Designing a minibinder against a DUF177 domain protein

The target is a DUF177 domain-containing protein from a Bacillota bacterium, or possibly one domain of it. Its site spans helices, strands and loops, mixing acidic and hydrophobic side chains.

Target sequence: MNIDITRLKHGIMSSISLDENLDTTNVDLNNTGILDLKDIKIIGNITKDNMDNYMLDVKLSGIMVLPCSITLKPVDYEFSTEILGNIEEMLEEINEIHKKTENTIDIFPIIWENILMEIPIKVTSLDALNENISGDGWRLVTEDEEVKECNAFDKLKDLL

Starting minibinder: SRFLARQRLIYLPGGEPAYEVKIYDRLTGEKLVLEIFNPNEENRRRFERFRRRVRGLRSPAALREAVLDYLREIARANQ

A model of the two together, with the target as the first chain:
Amino acid sequence: MNIDITRLKHGIMSSISLDENLDTTNVDLNNTGILDLKDIKIIGNITKDNMDNYMLDVKLSGIMVLPCSITLKPVDYEFSTEILGNIEEMLEEINEIHKKTENTIDIFPIIWENILMEIPIKVTSLDALNENISGDGWRLVTEDEEVKECNAFDKLKDLL
Amino acid sequence: SRFLARQRLIYLPGGEPAYEVKIYDRLTGEKLVLEIFNPNEENRRRFERFRRRVRGLRSPAALREAVLDYLREIARANQ
């Protein structure tokens, strides 16, 4: 997803508005557990701060098709999150070359990592934290949202 | 970087705001999810320091130590 930043770079605009649908036709879903991606939308803006950093501020939303952890049937999982931060810093975190030319930025790697982070949790491997599930001002989230939804629907169907 | 950390503002079932902190192991696909109560500027800054520390870590043991240190900072500030 290449964004033309020419007008922002030259001060012609204070922000670039984003209202985009992600093209998922060629996205590699291997080893992700995702069966399909649908209706992926990116809405928000890119700005330049007073330190000449390019800042991303967008809502990422869409549908993941995931296998139910119990029945293996495909389940539509709606997700929505916000991506806020320095584009160069986020690209460095994922070892990506963030600019292809002087006037464009490819934000797809950032979007992709945030999609992966929205896959519902199952069981953490950090054993010490599992024993300490809360403290002053914090708690550990231990339930998998996908498993909850799957179990709730199946239990209801069995009772009906 | 092996590990990524992300923070976002969420609303708990009772309507109270919190920071959701997700830590993602890019090697294994495993995730750790925390809710940080009192979503304020100081806790945002604590997260940013934690995020920067996480960028350099290479093992689950080092990540565990960093997470525990972060949670101790949160707990101390909440007193």

All structures and changes in binding here come from computation, not measurement. Each mutant is made from, and compared with, the parent sequence, meaning the best design so far. The binder has 79 residues, and every residue named with a higher number belongs to the target.

1. What happens to binding of the target when the binder carries Arg26Glu + Arg55Asp + Arg64Glu? Prediction: Binding probably deteriorates. In the parent, loop residue Arg26 forms a salt bridge with target Glu113, while in the helices Arg55 pairs with Glu89 and Glu92 and Arg64 touches Ala128. The mutant cannot be placed reliably, plausibly because acids now face an acidic surface.

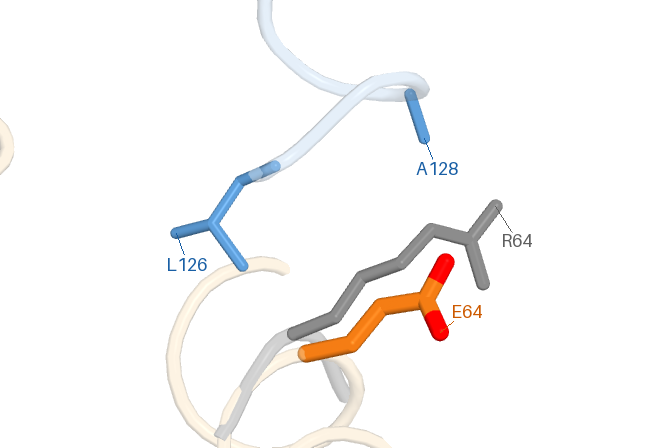
Arg64Glu near target Leu126 and Ala128, overlaid on the parent's pose, with the old side chain gray, the new one orange and target residues blue. Throughout, dashed lines are the polar contacts of just the one model drawn; only those that persist from model to model count as bonds in the text.

2. Can you tell me whether binding gets worse or better with Tyr24Arg + Lys31Ile + Leu34Phe? Prediction: Much better, most likely. On strand 2, Arg24 keeps the tyrosine's contacts with target Leu116 and Met117 and adds a salt bridge to Glu113. On strand 3, Ile31 gives up a hydrogen bond but still rests against Met117, Ile119 and Ile121, and Phe34 reaches beyond Leu140 to Leu129 and Trp138. Charge pairing and fuller hydrophobic packing may both contribute. All three substitutions enter the parent sequence.

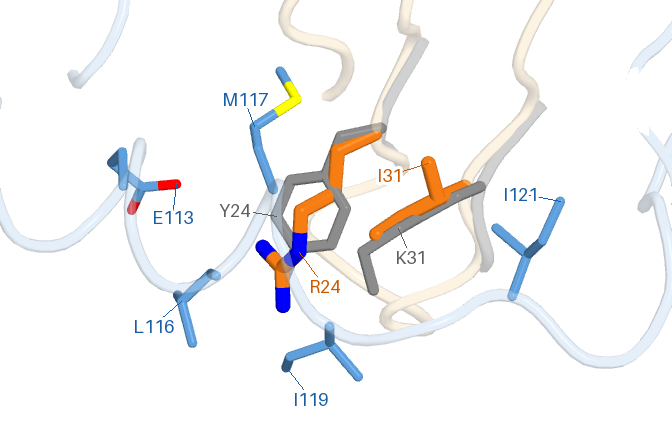
Lys31Ile and Tyr24Arg with target Glu113, Leu116, Met117, Ile119 and Ile121.

3. Does Arg24Leu + Arg26Trp gain or lose affinity compared with the parent sequence? Prediction: It loses a great deal. Both arginines pair with target Glu113, and Arg26 also hydrogen-bonds to the Ile94 backbone. No dependable pose emerges for the mutant. Hydrophobic replacements presumably cannot compensate for leaving that glutamate without its partners.

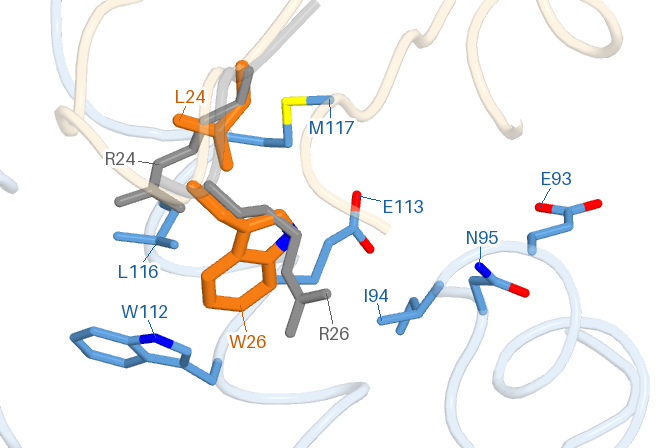
Arg26Trp and Arg24Leu with target Ile94, Glu113, Leu116 and Met117.

4. Is binding lost with Arg24Glu + Asn78Thr? Prediction: Yes, binding declines. Glu24 holds none of the arginine's contacts, whereas Thr78, in helix 2, still meets target Asp136 and Gly137. The binder shifts, making new contacts around Met117 and Ile121 but losing those of Ser1 and Leu4 with Glu93. Repulsion between Glu24 and target Glu113 is a likely contributor.

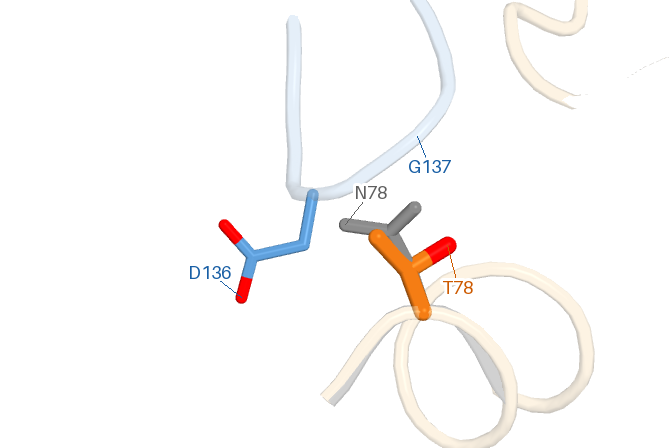
Asn78Thr beside target Asp136 and Gly137, with the parent overlaid on the mutant's pose.

5. What happens to binding with Ala5Asn + Arg26Tyr + Leu71Asp? Prediction: Binding probably deteriorates sharply. Ala5, on strand 1, only grazes target Met117, but Arg26 pairs with Glu113 and Leu71, in helix 2, leans on Trp138. The mutant's placement is uncertain. Losing the salt bridge or putting a charge against the tryptophan could each be costly.

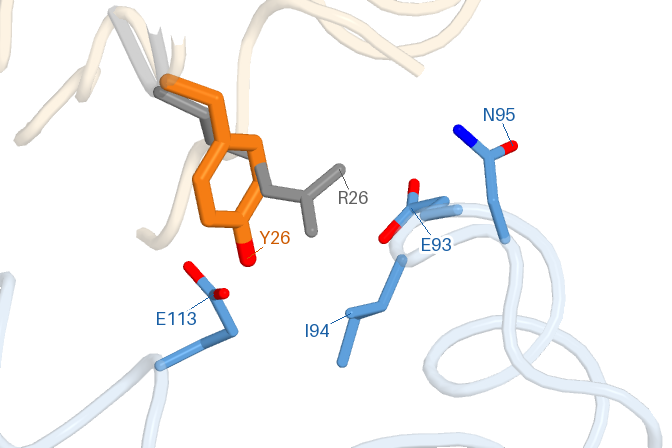
Arg26Tyr near target Ile94 and Glu113, overlaid on the parent's pose.

6. Does binding get worse or better with Ser1Arg + Arg64Leu? Prediction: Much worse, most likely. The terminal Ser1 hydrogen-bonds through its backbone to target Glu93 and Asn95, and Arg64 lies against Leu126. The mutant has no trustworthy pose. These contacts do not explain the result, since arginine retains a backbone and leucine should suit a hydrophobic neighbor.

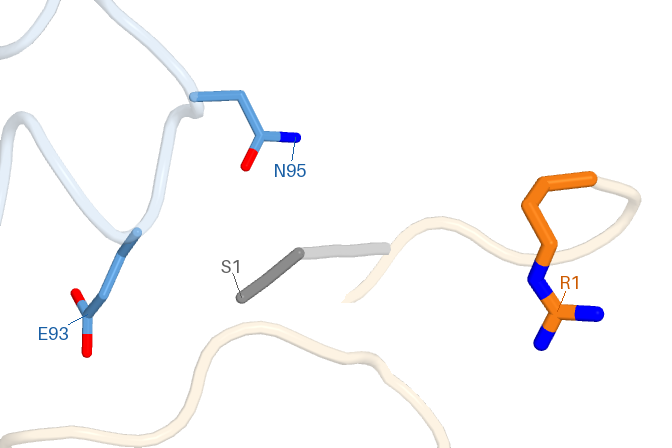
Ser1Arg near target Glu93 and Asn95, overlaid on the parent's pose.

7. Explain whether Arg24Met + Ile31Tyr + Val33Trp gains or loses affinity. Prediction: It loses heavily. Met24 keeps the packing against target Leu116 and Met117 but not the salt bridge. Tyr31 gains a hydrogen bond to the Ile119 backbone while losing its packing against Met117 and Ile119. Trp33, also on strand 3, stays paired with Val141 but leaves Ile121. The large rings seem to fit this patch less well than compact branched side chains.

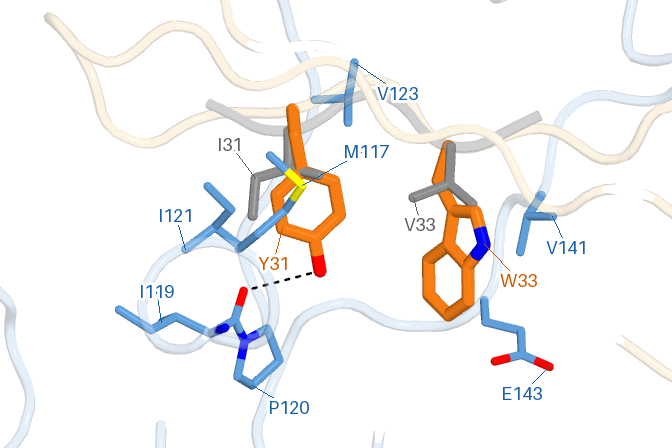
Ile31Tyr and Val33Trp with target Met117, Ile119, Ile121 and Val141.

8. Is binding lost with Ile31Ser + Asn78Ala? Prediction: Yes, it weakens. Ser31 merely brushes target Ile121 and Thr124, and Ala78 keeps Asp136 but loses Gly137. Nearby, binder Arg8 replaces Lys22 as the partner of Glu118. Serine is probably too small and polar to cover the hydrophobic patch, though the alanine may share the blame.

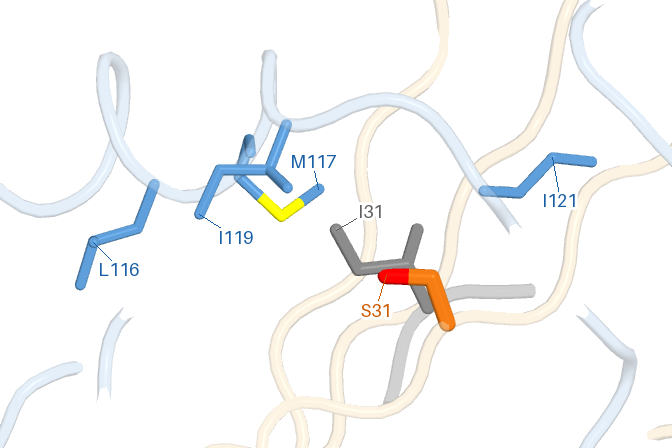
Ile31Ser with target Leu116, Met117, Ile119 and Ile121.

9. What happens to binding when the binder carries Arg6Tyr + Arg8His + Arg46Leu? Prediction: Binding probably improves. On strand 1, Arg6 and Arg8 form no salt bridges in this parent, simply touching target Met117 and Thr81, respectively. Tyr6 lies against both Asn114 and Met117, and His8 hydrogen-bonds to Thr81 and the Glu82 backbone. Position 46, in helix 1, has no lasting target contact either way. The rings may fit better than flexible arginines, and all three substitutions are carried forward.

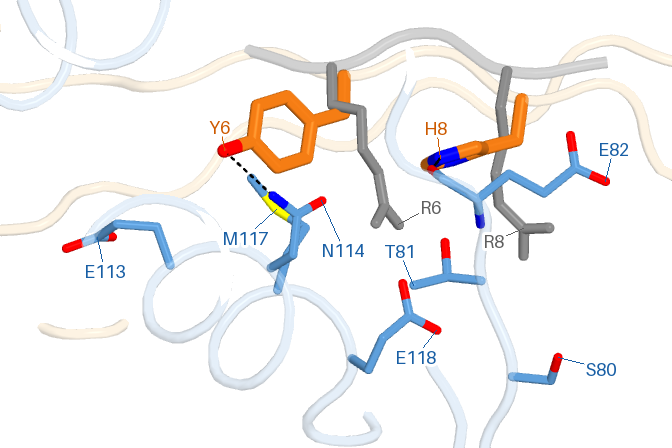
Arg6Tyr and Arg8His with target Thr81, Glu82, Asn114 and Met117.

10. Can you tell me whether binding gets worse or better with Leu32Gln + Glu73Asp? Prediction: Better, most likely. Leu32, on strand 3, only skims target Thr124, and Gln32 has no consistent contact. Neither acid at position 73, in helix 2, engages the target. Binder Arg64 and Leu68 even lose contacts with Ala128 and Leu129, so the interface offers no explanation. Both substitutions join the parent sequence.

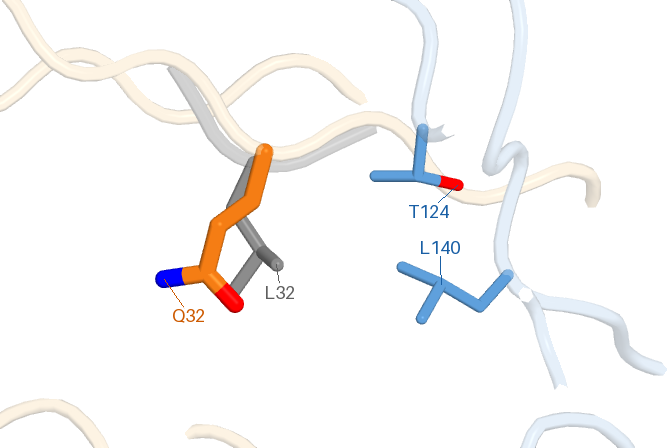
Leu32Gln near target Thr124 and Leu140.

11. Does Leu4Ser + His8Arg + Asn78Ala gain or lose affinity relative to its parent? Prediction: It loses substantially. Leu4, on strand 1, sits against target Glu93 and Glu113, His8 bonds to Thr81 and Glu82, and Asn78 now hydrogen-bonds to Asp136. The mutant finds no convincing pose. Three separate footholds change together, so their shares cannot be separated.

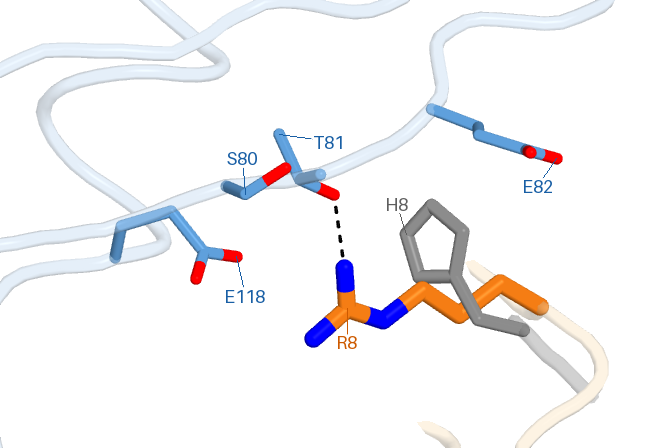
His8Arg with target Ser80, Thr81, Glu82 and Glu118.

12. Is binding lost with Ile31Val + Ala75Asp? Prediction: Yes, it falls steeply. Val31, one carbon shorter, keeps target Ile121 but loses Met117 and Ile119. In helix 2, Asp75 goes beyond alanine's simple contact with Asp136, adding hydrogen bonds to Trp138 and the backbone of Asp136 and Gly137, while Asn78 loses its packing against Asp136. The new bonds apparently cannot offset thinner packing, the crowding of two acids, or both.

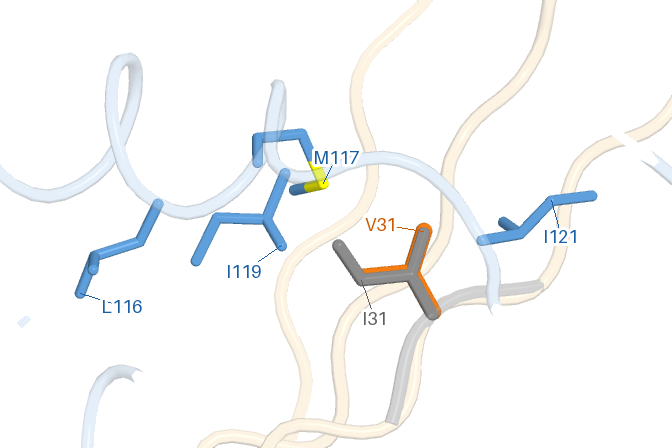
Ile31Val with target Leu116, Met117, Ile119 and Ile121.

13. What happens to binding with Glu35Met + Ile74Leu + Ala75Gly? Prediction: Binding probably deteriorates. On strand 3, Met35 preserves backbone pairing with target Arg139 but forfeits the salt bridge and packing against it. In helix 2, Leu74 still meets Trp138, while Gly75 hardly reaches Asp136. The missing charge pair is a reasonable suspect, and glycine may also loosen the helix.

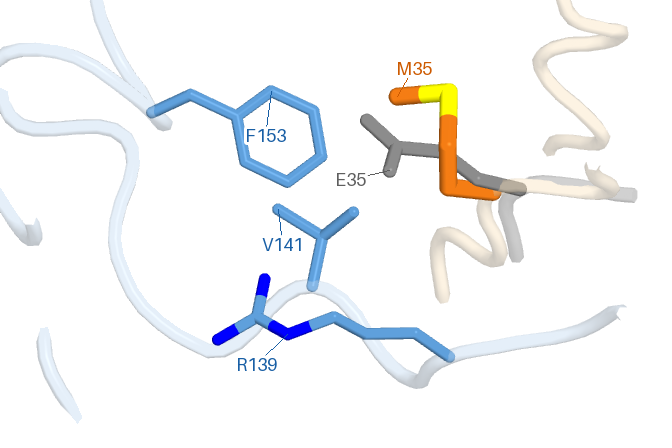
Glu35Met with target Arg139, Val141 and Phe153.

14. Does binding get worse or better with Leu4Ser + Phe37Pro + Asn78Leu? Prediction: Far worse, most likely. Loop residue Phe37 pairs its backbone with target Gly137 and covers Trp138 and Arg139. The mutant's pose is unresolved, but proline lacks both the aromatic ring and a backbone NH. Ser4 also offers less to pack against Glu93 and Glu113, and Leu78 cannot reproduce asparagine's side-chain hydrogen bonding.

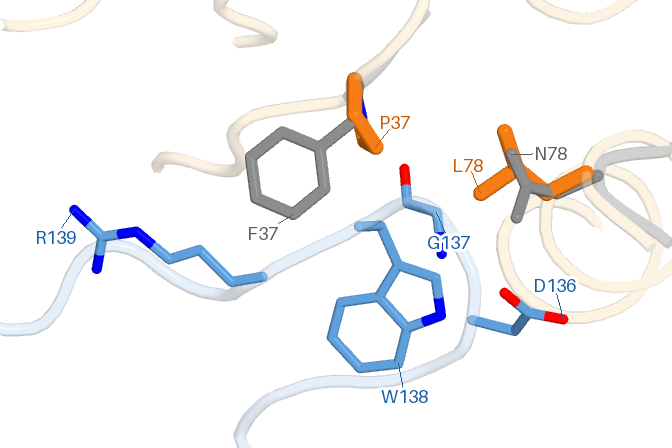
Phe37Pro and Asn78Leu near target Asp136, Gly137, Trp138 and Arg139, overlaid on the parent's pose.

15. Explain whether Val33Tyr + Arg55Leu gains or loses affinity. Prediction: It loses affinity. Tyr33 retains valine's contacts with target Ile121 and Val141, and Leu55 touches Glu93 as arginine does. However, binder Glu20 now comes close to target Glu118. That repulsion, or having less positive charge near an acidic surface, may account for the decline.

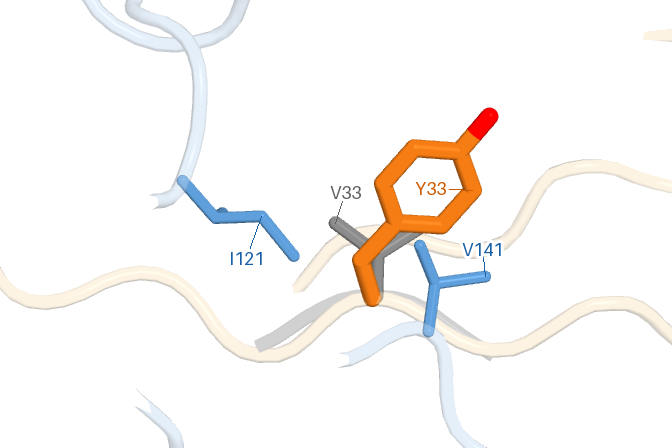
Val33Tyr with target Ile121 and Val141.

16. Is binding lost with Glu35Ser + Ile36Val + Gln79Asn? Prediction: Yes, binding declines. Ser35 keeps its backbone pairing with target Arg139 but loses the salt bridge and the packing against Arg139 and Val141. Val36, like isoleucine, only grazes Gly137 and Trp138, and the terminal Asn79 drops a faint contact with Asp136. As with Met35, the evidence suggests that the acid matters.

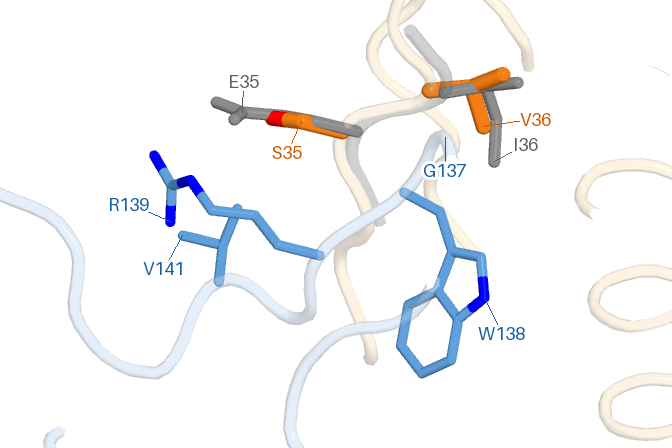
Glu35Ser and Ile36Val with target Gly137, Trp138, Arg139 and Val141.

The best design overall is mutant 10, carrying Arg6Tyr + Arg8His + Tyr24Arg + Lys31Ile + Leu32Gln + Leu34Phe + Arg46Leu + Glu73Asp. It is predicted to bind far better than the starting design, with a confidently modelled interface.

Final sequence: SRFLAYQHLIYLPGGEPAYEVKIRDRLTGEIQVFEIFNPNEENRRLFERFRRRVRGLRSPAALREAVLDYLRDIARANQ

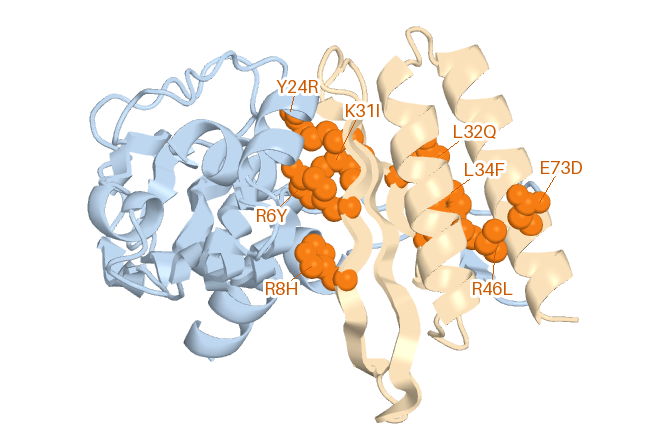
The final complex, with the target pale blue, the binder pale orange and side chains that differ from the start as orange spheres.

What does this target want from a binder? Because the substitutions come in groups, each preference is an inference. The predictions favor backbone pairing of binder residues 33, 35 and 37 with target Val141, Arg139 and Gly137, flanked by matched charges: Arg24 and Arg26 facing Glu113, and Glu35 facing Arg139. Binder Lys22 and Arg51 add salt bridges to Glu118 and Glu93, though neither is varied here.

They also favor well-fitted hydrophobic side chains: isoleucine at 31 against target Met117, Ile119 and Ile121, valine at 33, and Phe34, Phe37 and Leu71 around Trp138. At the margins, Leu4, Tyr6, His8 and Asn78 supply packing and hydrogen bonds. The modelled outcomes argue against acidic or neutral replacements at 24 and 26, removing the acid at 35, shrinking residue 31, aromatic rings at 31 or 33, proline at 37, and aspartate at 71 or 75.